The target is a C-type lysozyme inhibitor domain-containing protein from Pseudomonas: MKGRTFALGLLSLALLAGCAGRGAQQTGGWTHWVCDSKAAFDWRYVDRSQSIVDLKLEGDGLIRHLNREPATDGQSYTDGLVAFHIRGDQGLVYWIANNDLIGRGCRTP

The starting binder is a nanobody of 116 residues: QLQLVESGGGLVQAGGSLRLSCTASGSTFEMGWFRQGPGKEREFVAVIIIEHGPTYYVDSVKGRFTISRDNAKNTLYLQMNSLKSEDTAVYYCAAGFLADDDVDYWGKGTRVTVSS

Predicted complex (target, then binder):
Amino acid sequence: MKGRTFALGLLSLALLAGCAGRGAQQTGGWTHWVCDSKAAFDWRYVDRSQSIVDLKLEGDGLIRHLNREPATDGQSYTDGLVAFHIRGDQGLVYWIANNDLIGRGCRTP
Amino acid sequence: QLQLVESGGGLVQAGGSLRLSCTASGSTFEMGWFRQGPGKEREFVAVIIIEHGPTYYVDSVKGRFTISRDNAKNTLYLQMNSLKSEDTAVYYCAAGFLADDDVDYWGKGTRVTVSS
Repeated sequence: MKGRTFALGLLSLALLAGCAGRGAQQTGGWTHWVCDSKAAFDWRYVDRSQSIVDLKLEGDGLIRHLNREPATDGQSYTDGLVAFHIRGDQGLVYWIANNDLIGRGCRTP
Repeated sequence: QLQLVESGGGLVQAGGSLRLSCTASGSTFEMGWFRQGPGKEREFVAVIIIEHGPTYYVDSVKGRFTISRDNAKNTLYLQMNSLKSEDTAVYYCAAGFLADDDVDYWGKGTRVTVSS
């Protein structure tokens, strides 16, 4: 079997492509999202149960630790000041006190 | 499957008011209204995030239209004041969308005609 090297390369590429499509569910790596308003932020899951997300709003220099709260669809997180909602591969972020929208339609560029 | 049923459309004179309702078979995080005028593409009108959460409006309706929702009744509302002829459209209830180009659930629409 003199051509085995090419078959391994093809399998590796397929697996990498599959993993790349699920970046929002991985821990440790940051996901970068841009919203309709051009607001941008980085976020990541902290733990395997997805009970905590880290959120870093562009320009504010602070990493926020958001706890999961009950939601009727998707996933909702807050630190009491900022709310972050994830539904599939999109999200929205807003300031709670004023209902001031930071961004909606937030997704990978 | 979420089902959305609009009501409250009709004929109204310019400067008048109309209230649209949308009854949903369940709830989602985002609910909103789109409209399609004669010979035009469907356009975003307004969205409300959770019952008392943020709202967002297209510029042409700001200060005239008010979106609200009553989660106990699974009902979305659009109060339309100071209506103009350019508000003439079929109004669609929409749900399950974080972006205007990715809407999961549509109603069948209700027609609003604004006569001058």

The site spans target strands carrying H85, R87, Q90, L92 and Y94, and loops carrying D73, N99, R104 and R107, so it mixes nonpolar surface with polar and charged groups. Numbering is sequential along each chain and follows no antibody scheme. All structures and outcomes here are model predictions, and experiments might show something different.

## Trial 1: G96A

Does the G96A variant hold on to the target more tightly than the starting design?

Result: Seemingly not; its predicted grip loosens greatly. Binder G96 hydrogen-bonds through its backbone to target R87. With alanine, which adds only a methyl group, the binder cannot be placed reliably. The starting sequence remains the working design.

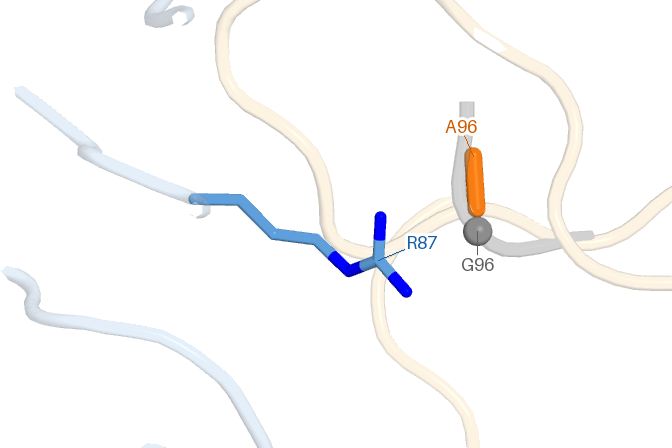
G96A near target R87, with the variant laid onto the earlier pose, the old side chain in gray, the new in orange and the target residue in blue. The close-ups each come from a single predicted structure, whose polar contacts are dashed; the discussion ignores those that don't recur across predictions.

## Trial 2: G96Y

Does G96Y weaken the interaction between binder and target?

Result: Yes, the predicted interaction weakens sharply. A bulky aromatic residue replaces the glycine whose backbone meets target R87, and no dependable binding arrangement emerges. There may be too little room for the ring.

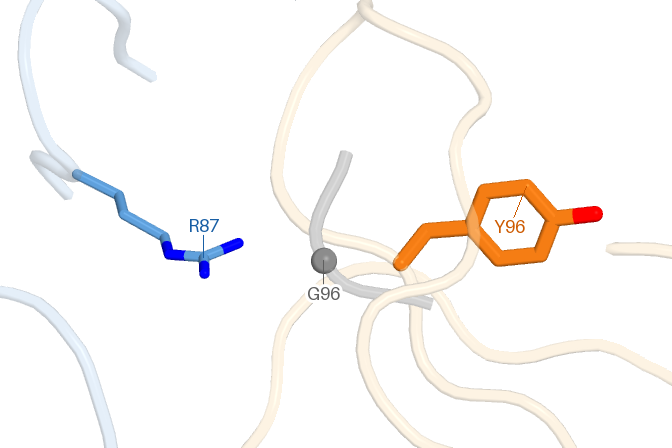
G96Y beside target R87.

## Trial 3: F29N

Is there reason to worry that F29N might wreck binding?

Result: Yes, binding is predicted to worsen greatly. Binder F29 rests against target H85 and L92 while its backbone bonds to target D73. With asparagine the binder's placement becomes uncertain, perhaps because a small polar amide cannot replace the ring's broad nonpolar face.

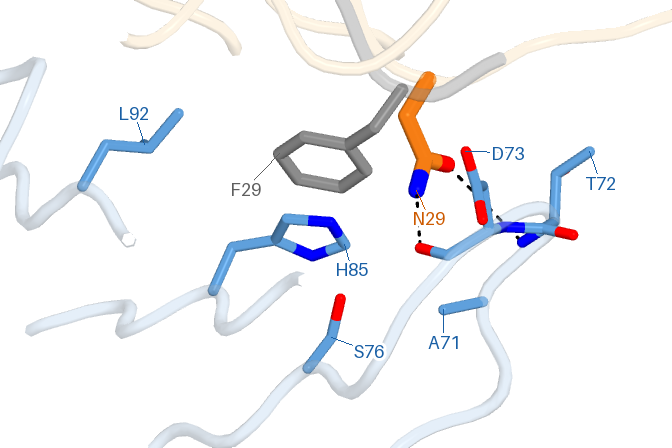
F29N with target D73, H85 and L92.

## Trial 4: Y56W

Where does the Y56W variant land relative to the working design?

Result: On par, by prediction. Binder Y56 has no consistent contact with the target, and tryptophan only grazes target R104. The larger ring seems to add little and is not kept.

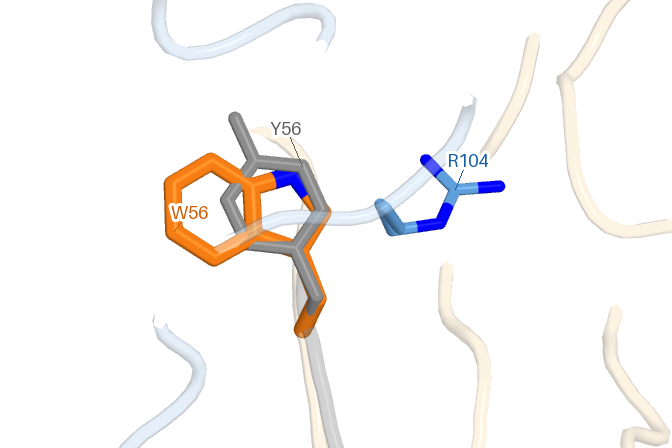
Y56W near target R104.

## Trial 5: G96W

Does G96W make the binder less effective at binding the target?

Result: Yes, it is predicted to be far less effective. Glycine's backbone bond to target R87 gives way to a complex too uncertain to interpret. As with alanine and tyrosine, crowding is a plausible cause.

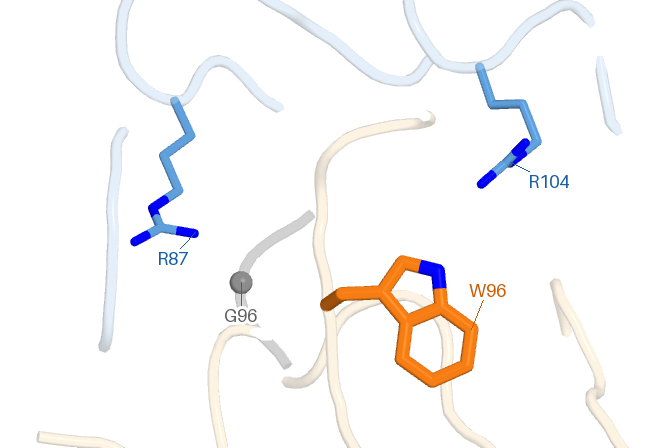
G96W with target R87 and R104.

## Trial 6: G96Q

Does the G96Q variant grip the target more tightly?

Result: Seemingly not; its modelled grip loosens. Flexible, polar glutamine also leaves the binder without a reliable placement. The substitutions together suggest that approaching target R87 requires either glycine's small size or a backbone shape that other residues resist.

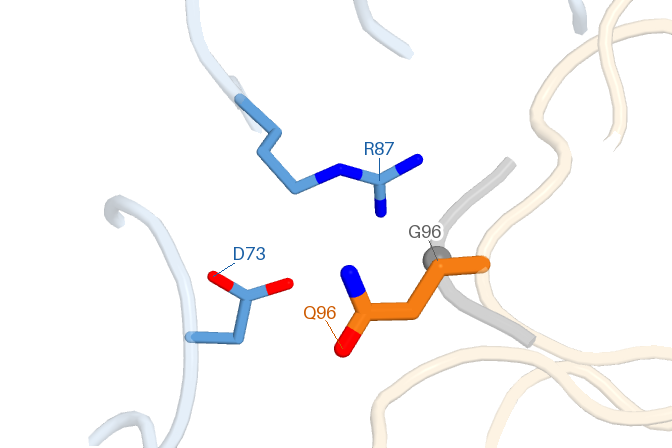
G96Q with target D73 and R87.

## Trial 7: Y56D

Does Y56D weaken the interaction with the target?

Result: No, the predicted interaction tightens, and Y56D enters the working design. Where tyrosine had no lasting contact, aspartate just brushes target L101 and R104. Elsewhere, binder F44 meets target R104, binder P54 meets target L101, and the backbone of binder D100 bonds to target D36, while binder F29 leaves target L92.

A negative charge near the arginine may help where the neutral rings of tyrosine and tryptophan do not, though the benefit could be indirect.

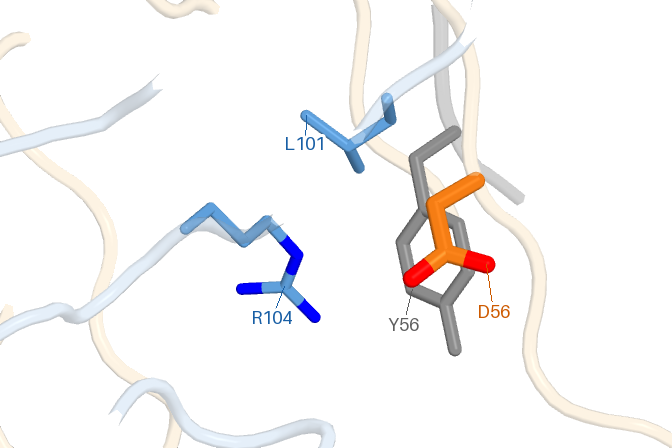
Y56D with target L101 and R104.

## Trial 8: E51R

Should E51R raise fears for binding?

Result: No, it is expected to enhance binding, and it is carried forward with Y56D. Binder E51 has no stable partner, whereas arginine forms a salt bridge with target E69 and a hydrogen bond to the backbone of target P70. A long, positive side chain appears to suit this acidic spot.

Binder F29 and I49 also gain packing against target Y94, though some contacts go, including the backbone bond from binder H52 to target N99.

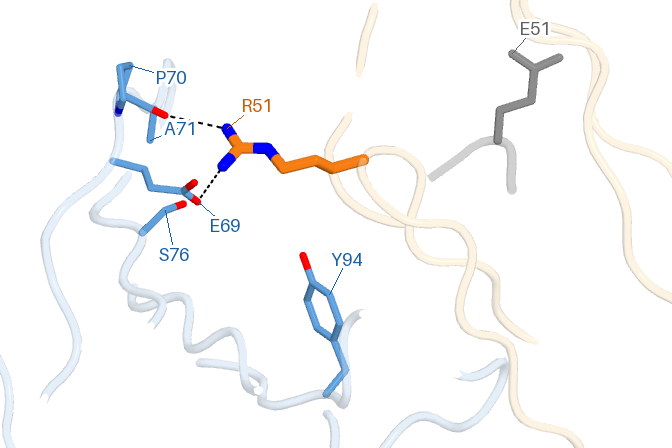
E51R with target E69, P70 and Y94, the old binder laid onto the new pose.

## Trial 9: P54V

Where does the P54V variant stand against the working design?

Result: Above it in predicted binding, so P54V is kept too. Proline touches only target Y94, while valine also lies against target N99, D100 and L101. Neighbouring binder T55 gains backbone and side-chain hydrogen bonds to target N99, although binder I49 loses target L101. Replacing the rigid proline with a compact nonpolar residue may let this stretch settle against the target loop.

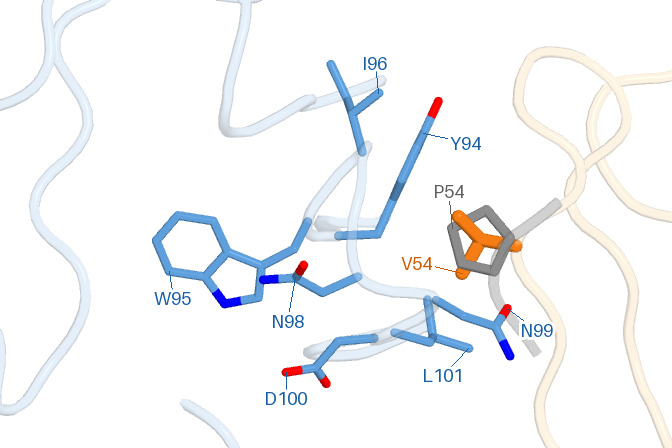
P54V with target Y94, N99, D100 and L101.

## Trial 10: L98N

Does L98N render the binder less effective?

Result: Yes, far less effective, as modelled. In the working design, binder L98 makes a backbone hydrogen bond to target R104. Asparagine instead sits against target R87, Q90 and G91 and bonds backbone to backbone with G105. Binder F97 loses its packing on target H85, R87 and Q90. The loop appears to rearrange, and a small polar residue may cover this patch poorly.

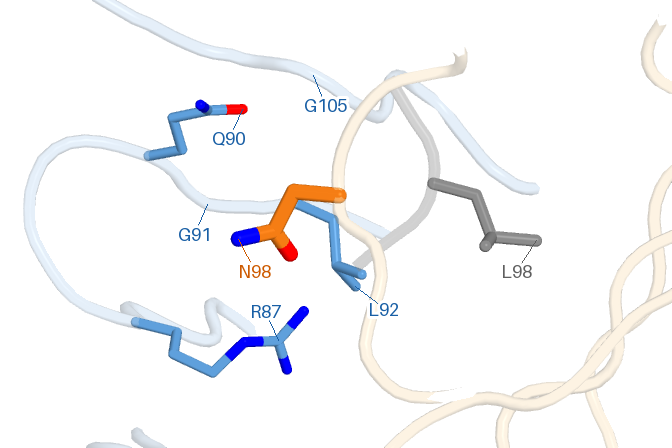
L98N with target R87, Q90, G91 and G105.

## Trial 11: L98Y

Does the L98Y variant hold the target more firmly?

Result: Seemingly not; its computed hold weakens. Tyrosine keeps the backbone bond to target R104, adds hydrogen bonds to target H85 and G105, and spreads over target R87, Q90, G91 and L92. Binder F97 again loses target H85, R87 and Q90. The new contacts may simply come at a neighbour's expense.

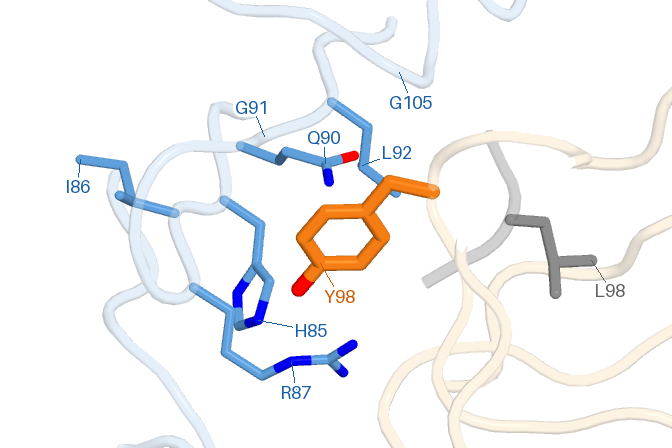
L98Y with target H85, R87, Q90, L92 and G105.

## Trial 12: D104Y

Does D104Y weaken the binder's interaction with the target?

Result: No, the predicted interaction is essentially unaffected, and the mutation is not adopted. Binder D104 forms a salt bridge with target R87 but lies near the like charge of target D73. Tyrosine packs against that arginine while binder E30 takes over the bridge, so the changes may balance.

Binder F97 loses the same contacts as in the L98 trials, suggesting that this loss alone does not explain those outcomes.

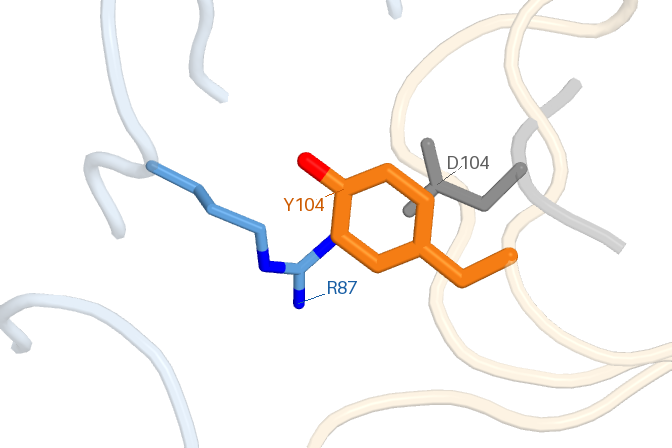
D104Y beside target R87.

## Trial 13: H52F

Is concern that H52F might damage binding justified?

Result: Yes, binding is predicted to become much worse. Binder H52 hydrogen-bonds to target Y94 and nestles against Y94 and I96. Phenylalanine's ring cannot make that bond and lies against target H85, L92 and Y94. The binder shifts, and its I49, R51 and T55 each lose a contact, despite gains elsewhere. Histidine's polar ring may help position the whole loop.

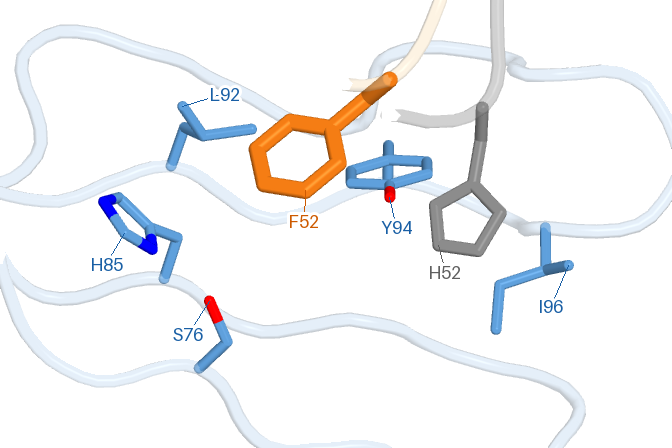
H52F with target H85, L92, Y94 and I96.

## Trial 14: D100Q

Where does the D100Q variant fall relative to the working design?

Result: Below it, according to the prediction. Binder D100 forms a salt bridge with target R104 and sits against target D36. Glutamine retains only the backbone bond to D36. Losing the bridge apparently costs more than is gained by relieving repulsion between the aspartates.

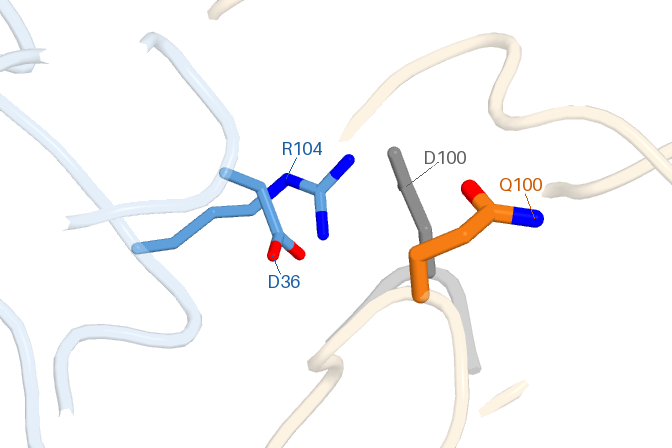
D100Q with target D36 and R104.

## Trial 15: D101L

Does D101L leave the binder less able to bind?

Result: No; it is predicted to be about equally effective, and the working design stays. Binder D101 forms a salt bridge with target R107, whereas leucine finds no steady partner, so that bridge seems dispensable. Target R104 also trades its bridge with binder D100 for one with binder E30, which may cushion the change.

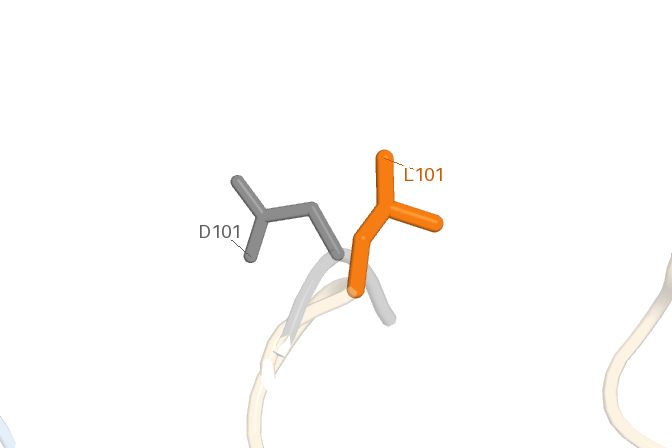
D101L, with the old binder laid onto the new pose and no target residue near enough to draw.

## Trial 16: H52M

Does the H52M variant cling to the target more tightly?

Result: Seemingly not; its predicted grip is far looser. Methionine still touches target Y94 and gains a backbone bond to target N99, but lacks histidine's hydrogen bond to Y94 and contact with target I96. Binder R51 also loses its bridge to target E69. As with phenylalanine, nonpolar bulk seems a poor substitute for histidine.

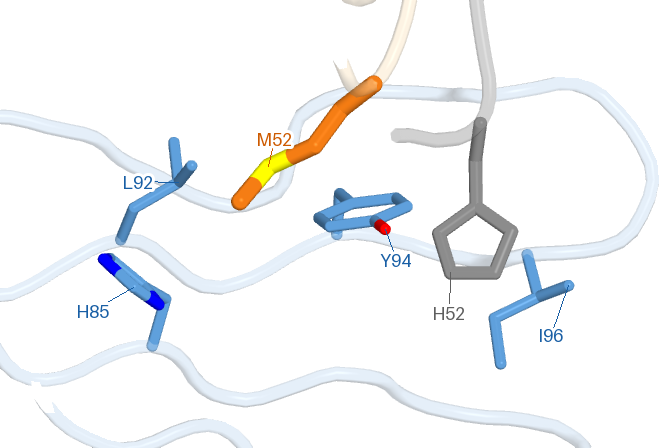
H52M with target H85, L92, Y94 and I96.

## Trial 17: V54K

Does V54K weaken the interaction?

Result: Yes, the modelled interaction weakens. Lysine keeps valine's contact with target Y94 but leaves target N99, D100 and L101, bonding instead to the target backbone at W95, I96 and N98. Binder T55 loses its side-chain bond to target N99. The new bonds apparently do not make up for valine's compact fit.

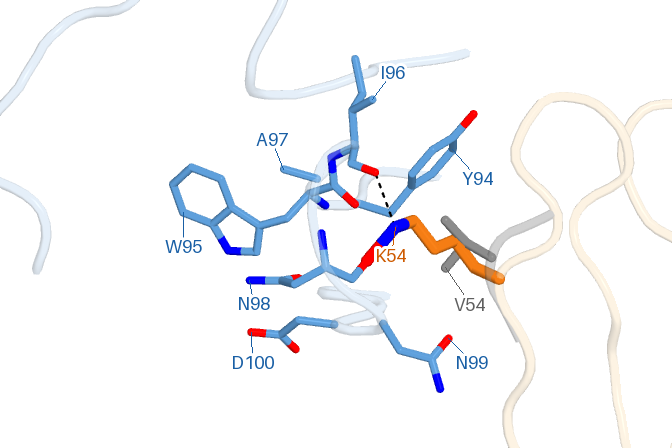
V54K with target Y94, W95, I96, N98 and N99.

## Trial 18: L98D

Is L98D a cause for worry about binding?

Result: Yes, binding is expected to worsen. Aspartate gives up leucine's backbone bond to target R104, forms a salt bridge with target R87, touches G91 and L92, and bonds to the G105 backbone. Binder F97 again loses packing. All three replacements are more polar than leucine and may disturb the loop, though the contacts do not fully explain the penalty.

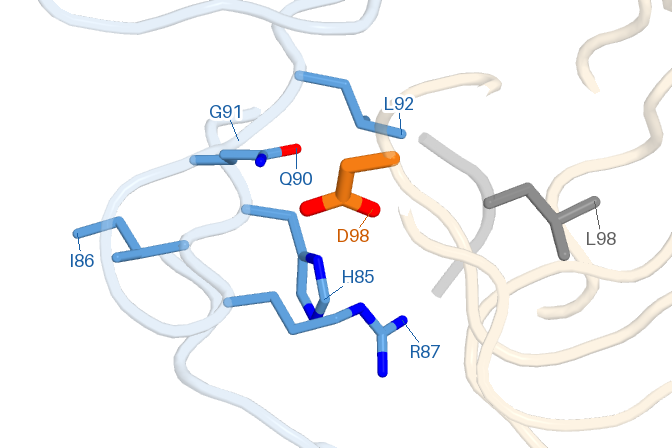
L98D with target R87, G91 and L92, the old binder laid onto the new pose.

## Trial 19: T55V

Where does the T55V variant land compared with the working design?

Result: On par in predicted binding, so threonine stays. Valine has a similar shape but no hydroxyl, and it keeps the backbone bond to target N99 while losing the side-chain bond. The latter seems to contribute little.

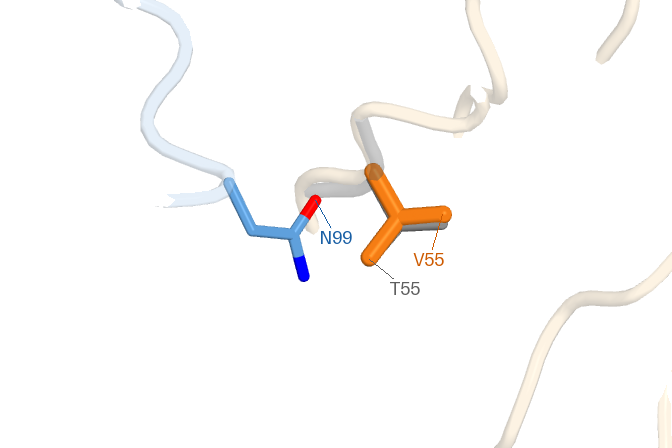
T55V beside target N99.

## What the target wants

The best design carries E51R, P54V and Y56D and is predicted to bind far better than the start: QLQLVESGGGLVQAGGSLRLSCTASGSTFEMGWFRQGPGKEREFVAVIIIRHGVTDYVDSVKGRFTISRDNAKNTLYLQMNSLKSEDTAVYYCAAGFLADDDVDYWGKGTRVTVSS

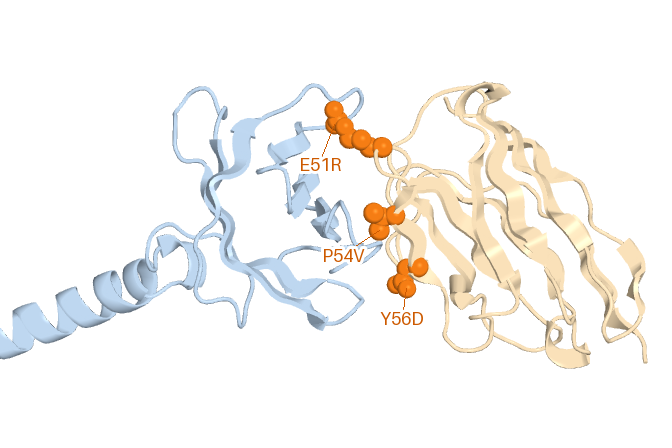
The whole final complex, with the target in pale blue, the binder in pale orange and side chains that differ from the start as orange spheres.

The predictions favor aromatic cover over the target strands around H85 and L92, supplied by binder F29 and F97, although only F29 is tested directly. They also favor a positive arginine at binder position 51 facing target E69, a hydrogen-bonding histidine at 52 against target Y94, and a compact valine at 54 against the target loop from N99 to L101. Near target R104, aspartate is preferred at binder positions 56 and 100.

Binder positions 55, 101 and 104 each tolerate the one substitution tried, so not every hydrogen bond or salt bridge appears essential. The predictions argue against adding a side chain at binder G96, making F29 small and polar, making H52 nonpolar, putting lysine at 54, neutralizing binder D100, or replacing L98 with more polar residues, even when the replacement gains contacts of its own.